# Design review: an antibody Fv against Barwin

The target was Barwin, from Hordeum vulgare.

Target sequence: QQANDVRATYHYYRPAQNNWDLGAPAVSAYCATWDASKPLSWRSKYGWTAFCGPAGPRGQAACGKCLRVTNPATGAQITARIVDQCANGGLDLDWDTVFTKIDTNGIGYQQGHLNVNYQFVDCRD

Starting heavy (HC) and light (LC) chains, each numbered sequentially: VH: QVQLVQSGAEVKKPGASVKVSCKASGYTFTDSLIHWVRQAPGQGLEWMGYIYIPTGYTKYNEKFKGKATMTSDTSASTAYMELSSLRSDDTAVYYCARMVRIEGKIKHYWGQGTTVTVSS VL: DIVMTQSPSTLSASVGDRVTITCKASQSISNKLAWYQQKPGKAPKLLISDASTLQSGVPSRFSGSGSGTEFTLTISSLQPDDFATYFCQQDYKFPYTFGQGTKLEIK

Modelled complex:
Amino acid sequence: QQANDVRATYHYYRPAQNNWDLGAPAVSAYCATWDASKPLSWRSKYGWTAFCGPAGPRGQAACGKCLRVTNPATGAQITARIVDQCANGGLDLDWDTVFTKIDTNGIGYQQGHLNVNYQFVDCRD
Amino acid sequence: QVQLVQSGAEVKKPGASVKVSCKASGYTFTDSLIHWVRQAPGQGLEWMGYIYIPTGYTKYNEKFKGKATMTSDTSASTAYMELSSLRSDDTAVYYCARMVRIEGKIKHYWGQGTTVTVSS
Amino acid sequence: DIVMTQSPSTLSASVGDRVTITCKASQSISNKLAWYQQKPGKAPKLLISDASTLQSGVPSRFSGSGSGTEFTLTISSLQPDDFATYFCQQDYKFPYTFGQGTKLEIK
Repeated sequence: QQANDVRATYHYYRPAQNNWDLGAPAVSAYCATWDASKPLSWRSKYGWTAFCGPAGPRGQAACGKCLRVTNPATGAQITARIVDQCANGGLDLDWDTVFTKIDTNGIGYQQGHLNVNYQFVDCRD
Repeated sequence: QVQLVQSGAEVKKPGASVKVSCKASGYTFTDSLIHWVRQAPGQGLEWMGYIYIPTGYTKYNEKFKGKATMTSDTSASTAYMELSSLRSDDTAVYYCARMVRIEGKIKHYWGQGTTVTVSS
Repeated sequence: DIVMTQSPSTLSASVGDRVTITCKASQSISNKLAWYQQKPGKAPKLLISDASTLQSGVPSRFSGSGSGTEFTLTISSLQPDDFATYFCQQDYKFPYTFGQGTKLEIK
């Protein structure tokens, strides 16, 4: 499962400030219903993203899955874990742990989004 | 409330350097980037470049490469711009600005400006 | 560099007048144009982004239009607070150039 030229916005989950707690009031992630009780080592293994397509499982079936996200303009790449839903037709990347790691030159910030490629990968849990 | 507070006015001689500071408050400093813009007396605005705080990446208007150096200190929530080898035509007001775009909504926050006067 | 040319450079007008300021780009910038108002001794204030999007708190007598290479800022009924200098700026391509400004003066 993969997709190219996918809209990726950003969101301020603040995972470290919220002790990587998917259910924290300031986080309120969709996947918290199923994954809030996972150990810290799981919750913090990867940066966080919301996922809404276009290719891959939907809803709960996507929770906890991992994506390799590539910014093709720079080649920067990172693995992120799906913790939430979104409505933008693509990804909503956590600012601190994902977006700024692949938006190395600020172009995505200034545009309000990146266009990325992603591939579902084994989280190696 | 978001504020950018700049350092005070400077009077310098030709050949000197100056370092203008821009202290941010009211938001997480590493969430955005800082633009620098200058305005010579009675003149228009010139975009000088930006520093992207989370990565330290800088982009300069080619006109100011070698003249301006943009840095930041994240522990102090402060951006800096240093001007080297000052000449009289570097006399201007220098602004820092935070320009935010999220989901089509745009907000700008400007420092109050720092007047740099270069006189022989 | 994309050259932004404003016209007129100076405009004299009376309270209540409809005024129009034009900004022309040396190449297409899509809708990536902002309008600023600046009063003496103050930082610029963003009025309009993306050619036509009015900023929160900016009076509805201000409007912007255009795309590609020609853009206009219109003030439908000039008020005393509107006498200032106006700048356009493109954010389509580095460097993010400004127009030279239009000074709007009391007639």

Every structure and every judgment of binding here came from computation, and none was measured in an experiment.

## The HC CDR1 and CDR2 surface

HC T30D+T55Y had a strongly negative predicted effect relative to the starting design, which served as the first reference. The backbone of HC Thr30 in CDR1 had hydrogen-bonded to target Trp95, while HC Thr55 in CDR2 had rested against target Thr104 and bonded to its backbone. The mutant could not be placed reliably. Added charge or added bulk may have been responsible, but the two were not separated.

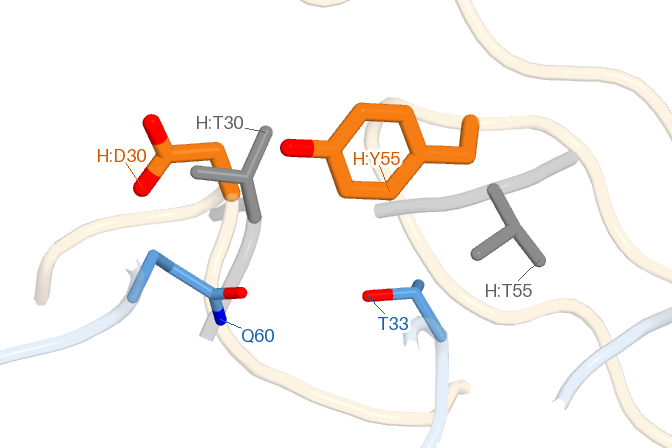
HC T30D+T55Y near target Thr33 and Gln60, with the old binder overlaid on the new pose, old side chains in gray, new ones in orange and target residues in blue. These views use one predicted model apiece and draw its polar contacts as dashes; the description keeps to bonds found in a majority of the models.

For HC Y52M+Y57Q, the predicted effect was also strongly negative. HC Tyr52 had packed against target Trp95, Tyr109 and the loop from Asp103 to Gly106, with a hydrogen bond to Asp103. HC Tyr57 had covered target Asn105. No dependable pose remained, perhaps because flexible side chains could not stand in for broad, rigid rings.

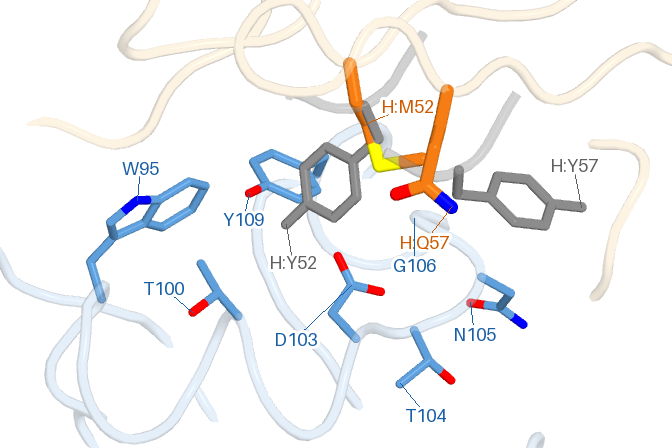
HC Y52M+Y57Q with target Trp95, Thr100, Asp103 to Gly106, and Tyr109.

HC Y52Q+Y57H changed the same pair, and its predicted effect was probably negative. The Fv adopted another pose, in which both positions left the target loop around Asn105. HC Gln52 instead hydrogen-bonded to target Ala32, Thr33 and Ser37, and HC His57 lay against Ser37.

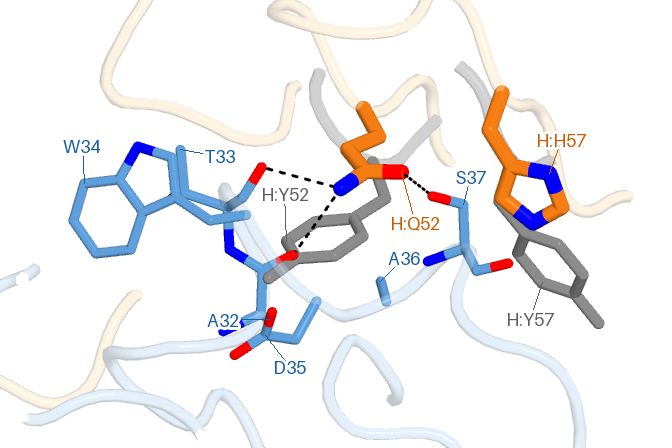
HC Y52Q+Y57H beside target Ala32 to Ser37, with the old binder overlaid on the new pose.

The predicted effect of HC Y52T+P54Y was neutral, and the reference was kept. HC Pro54 had touched target Thr100, next to the patch held by HC Tyr52. In the mutant, HC Thr52 met target Thr33 and HC Tyr54 met target Trp34. Because the pose differed, the tie did not show that threonine could replace tyrosine at the original site.

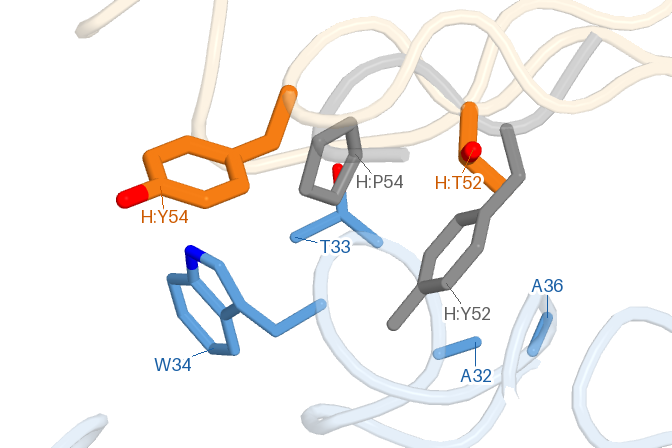
HC Y52T+P54Y near target Thr33 and Trp34, with the old binder overlaid on the new pose.

HC S32H+P54Q produced a large negative predicted effect. HC Ser32 had sat against target Tyr109 and HC Pro54 against target Thr100, but the mutant gave no trustworthy arrangement. Histidine may have crowded a small space, or the loss of proline may have loosened CDR2.

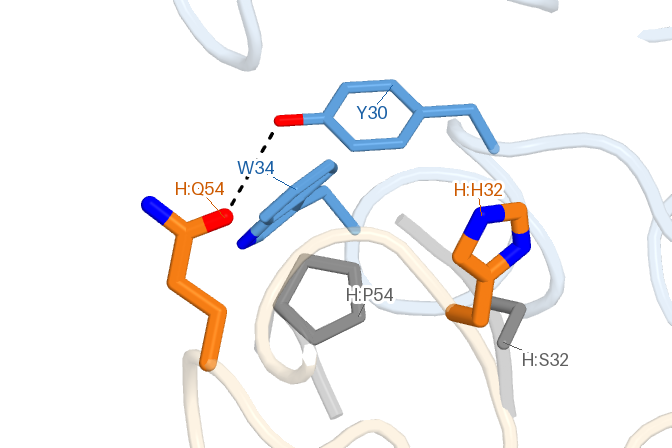
HC S32H+P54Q near target Tyr30 and Trp34, with the old binder overlaid on the new pose.

With HC Y50S+P54S, the predicted effect was again strongly negative. HC Tyr50 had hydrogen-bonded to the target Asn105 backbone and to Gln110, against which it also packed. Serine keeps a hydroxyl but lacks that reach. This could explain why the pose became uncertain, although the proline facing target Thr100 was removed too.

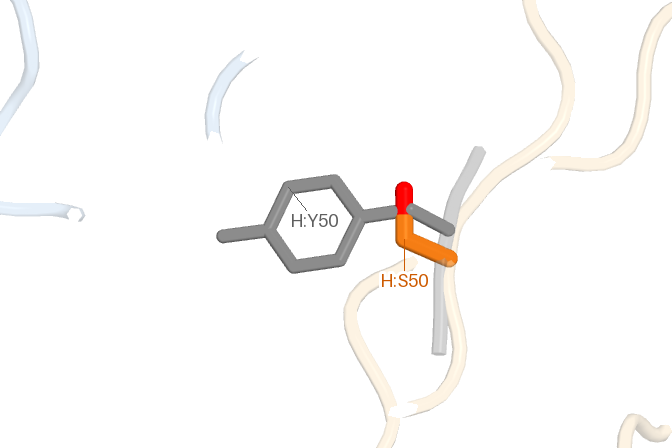
HC Y50S, with the old binder overlaid on the new pose and no target residue near enough to draw.

## The HC loops around target Asn105, Arg14 and Gln111

HC Y57F+K107S had a positive predicted effect and became the reference. HC Phe57 packed against target Asn105 as tyrosine had, suggesting that the hydroxyl was dispensable. HC position 107, in CDR3, made no lasting target contact as lysine or serine. The contacts did not explain the gain, and both changes were carried forward.

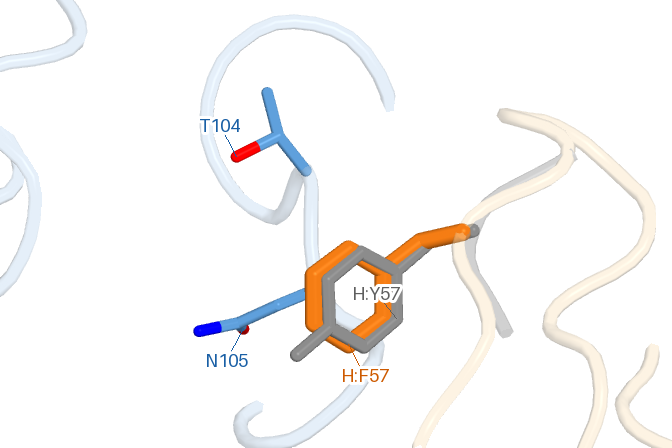
HC Y57F beside target Thr104 and Asn105.

Against this reference, HC S32V+R101N was negative in predicted effect. HC Ser32 had hydrogen-bonded to target Tyr109, which valine only grazed. In CDR3, HC Asn101 kept the backbone bond to target Tyr10 and traded packing on Gln111 for a bond to its backbone and contact with Gly112. New contacts appeared elsewhere, but HC Tyr50 and Tyr52 lost packing on target Gln110 and Asp103, respectively, so the central fit may have suffered.

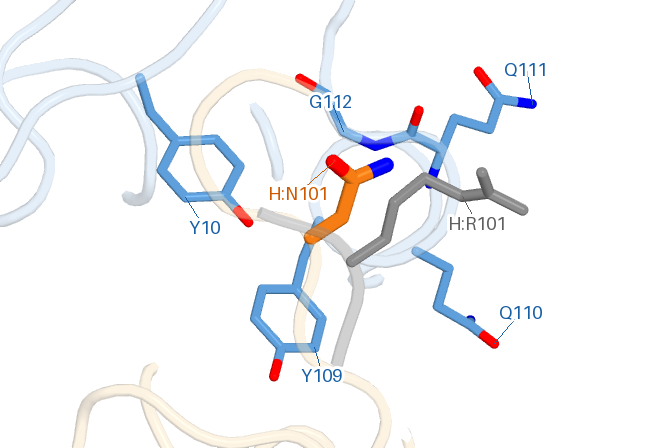
HC R101N with target Tyr10 and Tyr109 to Gly112.

A strongly negative predicted effect followed from HC D31M+F57T. HC Asp31 had formed a salt bridge with target Arg14, hydrogen-bonded to Trp95 and packed against Tyr12 and Trp95, though it lay near the like-charged Asp96. Methionine removed the charge, threonine removed the ring over target Asn105, and no reliable pose emerged. Either loss could have mattered.

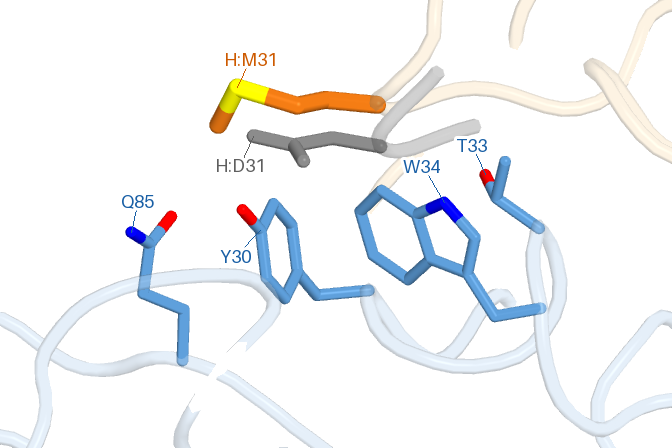
HC D31M with target Tyr30, Thr33, Trp34 and Gln85, with the old binder overlaid on the new pose.

HC T55N+R101S came out neutral in predicted effect and was not retained. HC Asn55 still bonded to the target Thr104 backbone, and the backbone of HC Ser101 still bonded to target Tyr10. Packing on target Thr104 and Gln111 disappeared, while gains elsewhere included a bond from HC His35 to target Gln110. Neither original side chain appeared essential.

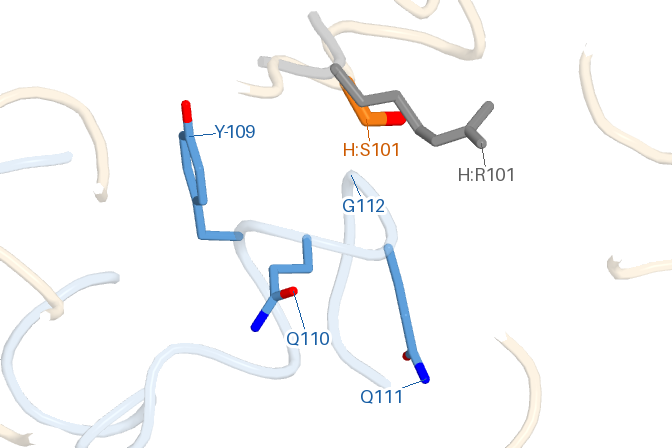
HC R101S beside target Tyr109 to Gly112.

The predicted effect of HC Y50L+Y52V was negative. The tyrosines had supplied both packing and hydrogen bonds along the target loop from Asp103 to Gly106. Their replacements both settled against target Ile107 in a different pose, suggesting that hydrophobicity alone could not hold the original arrangement.

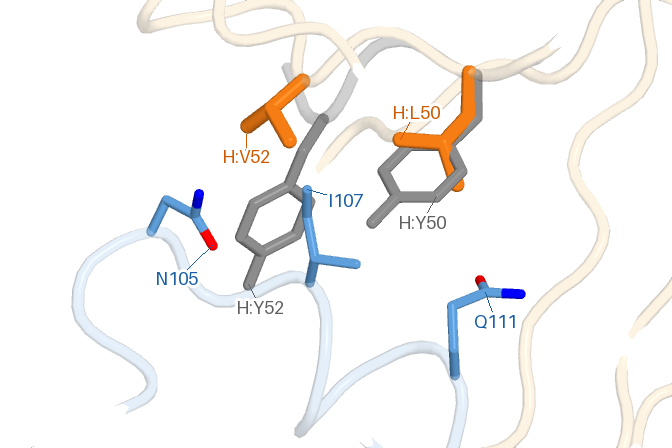
HC Y50L+Y52V near target Asn105, Ile107 and Gln111, with the old binder overlaid on the new pose.

## The aromatic patches at target Tyr10 and Trp95

HC I102H had a strongly positive predicted effect and became the reference. HC Ile102 in CDR3 had only brushed target Tyr10 and Tyr12. Histidine packed against both and hydrogen-bonded to the Tyr10 backbone, while HC Thr30 regained its backbone bond to target Trp95. This single change accounted for the gain, plausibly because a flat ring fitted the tyrosines better than a side chain branched close to the backbone.

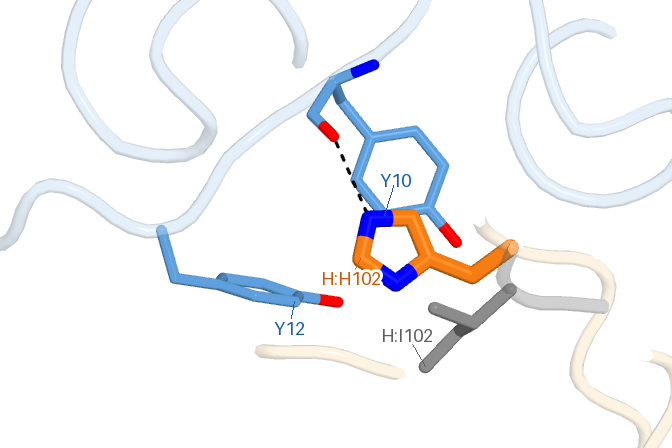
HC I102H with target Tyr10 and Tyr12.

For HC H102L, the predicted effect was neutral, so histidine stayed. Leucine kept the packing on target Tyr10 but lost the hydrogen bond and the Tyr12 contact. HC Ser32 and Arg101 also lost hydrogen bonds, while HC Glu103 gained a salt bridge to target Arg7 and contact with Thr9. Packing on Tyr10 may therefore have mattered more than histidine's bond, although the new contacts could have compensated.

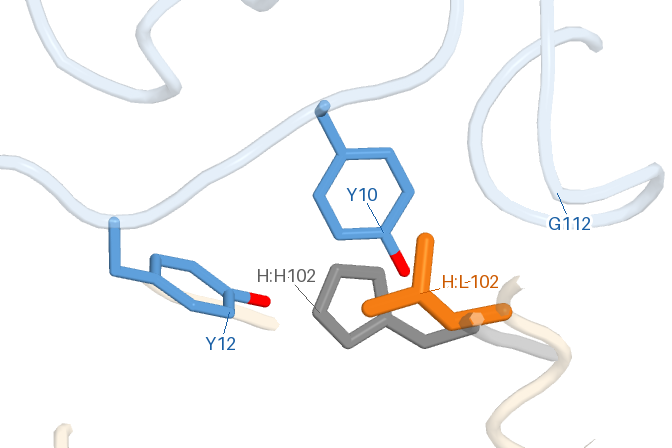
HC H102L with target Tyr10, Tyr12 and Gly112.

HC Y52R alone gave a large negative predicted effect. With the ring between target Trp95, Tyr109 and the Asp103 loop gone, the Fv had no convincing placement. Arginine can pair with aspartate, but this site appeared to depend more on aromatic shape than on opposite charge.

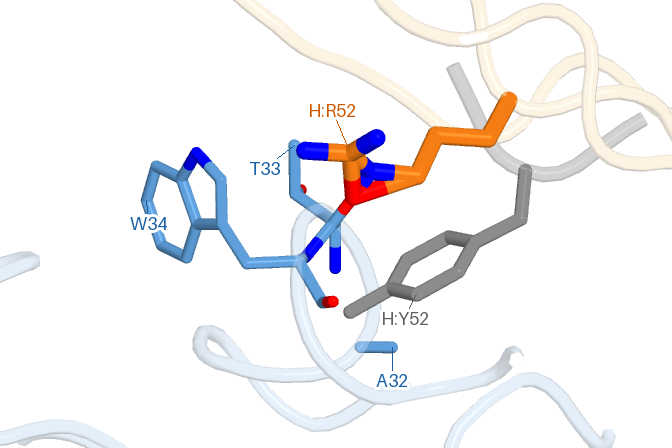
HC Y52R near target Ala32, Thr33 and Trp34, with the old binder overlaid on the new pose.

Combining HC H102I + LC K32E had a negative predicted effect. The restored HC Ile102 scarcely reached target Tyr10, and HC Met99 and Arg101 lost their backbone bonds to target Tyr109 and Tyr10, respectively. LC position 32, in CDR1, had no persistent target contact with either charge. Given the earlier single change at HC position 102, the reversion was the likelier cause, though an LC contribution remained possible.

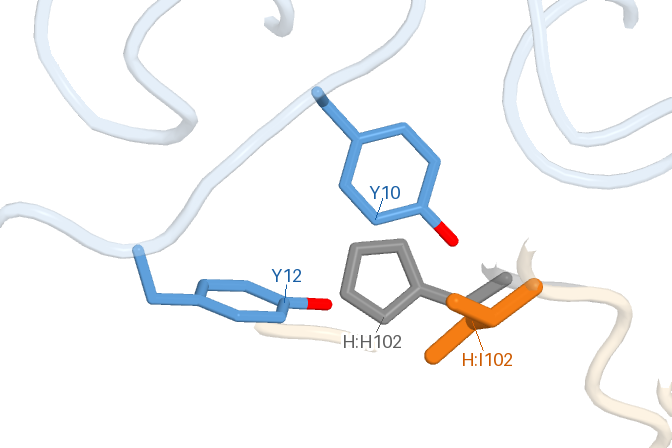
HC H102I with target Tyr10 and Tyr12.

## The rim near target Arg14

HC T28Q+G56R had a slightly positive predicted effect and became the reference. HC Thr28 in CDR1 had only skimmed target Arg14, whereas the longer glutamine packed against it and hydrogen-bonded to target Gln17 and Asp96. HC position 56 in CDR2 made no stable target contact before or after. HC Leu33 gained contact with target Gly106, but HC Ser32 lost its bond to target Tyr109 and HC Pro54 its packing on target Trp95. Glutamine's reach offered a plausible explanation, although neither change was tested alone.

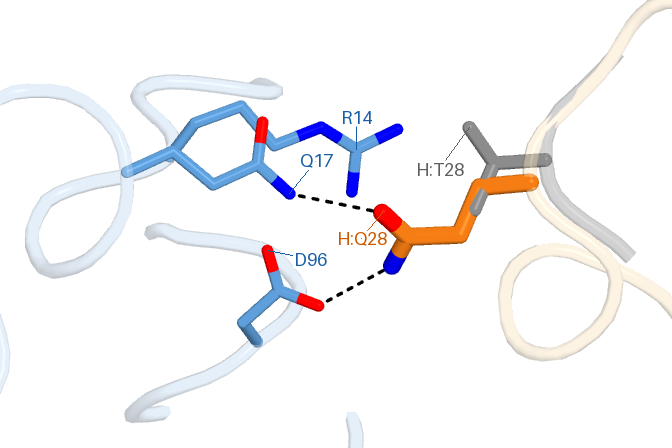
HC T28Q with target Arg14, Gln17 and Asp96.

## The whole interface

The best design overall carried HC T28Q+G56R+Y57F+I102H+K107S with an unchanged LC. Its interface was modelled with confidence, and the combined predicted effect relative to the start was strongly positive.

Final sequences: VH: QVQLVQSGAEVKKPGASVKVSCKASGYQFTDSLIHWVRQAPGQGLEWMGYIYIPTRFTKYNEKFKGKATMTSDTSASTAYMELSSLRSDDTAVYYCARMVRHEGKISHYWGQGTTVTVSS VL: DIVMTQSPSTLSASVGDRVTITCKASQSISNKLAWYQQKPGKAPKLLISDASTLQSGVPSRFSGSGSGTEFTLTISSLQPDDFATYFCQQDYKFPYTFGQGTKLEIK

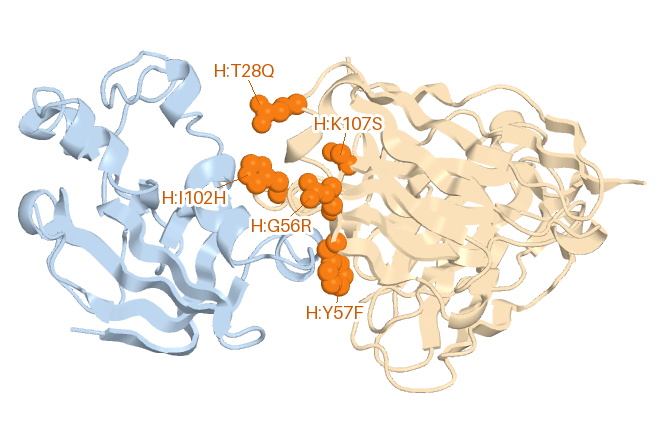
The whole final complex, with Barwin in pale blue, the Fv in pale orange and side chains that differ from the start as orange spheres.

The predictions favored an aromatic CDR2 over the target loop from Asp103 to Gly106: above all HC Tyr52, supported by HC Tyr50 and a ring at HC position 57. At HC position 102 they favored a side chain that packed on target Tyr10, with histidine and leucine faring alike. On evidence from paired changes only, they also favored an acidic HC Asp31 facing target Arg14, a long polar HC Gln28 reaching target Gln17 and Asp96, a small HC Ser32 and a rigid HC Pro54. HC Leu33 and Met99 and LC Phe94 and Tyr96 contacted the target stretch from Gly106 to Gln110 but were never varied.

HC positions 55 and 101 tolerated asparagine and serine, which preserved the hydrogen bonds to target Thr104 and Tyr10. The predictions argued against isoleucine at HC position 102 and against replacing HC Tyr52, since every mutant lacking that tyrosine either shifted pose or had no reliable one.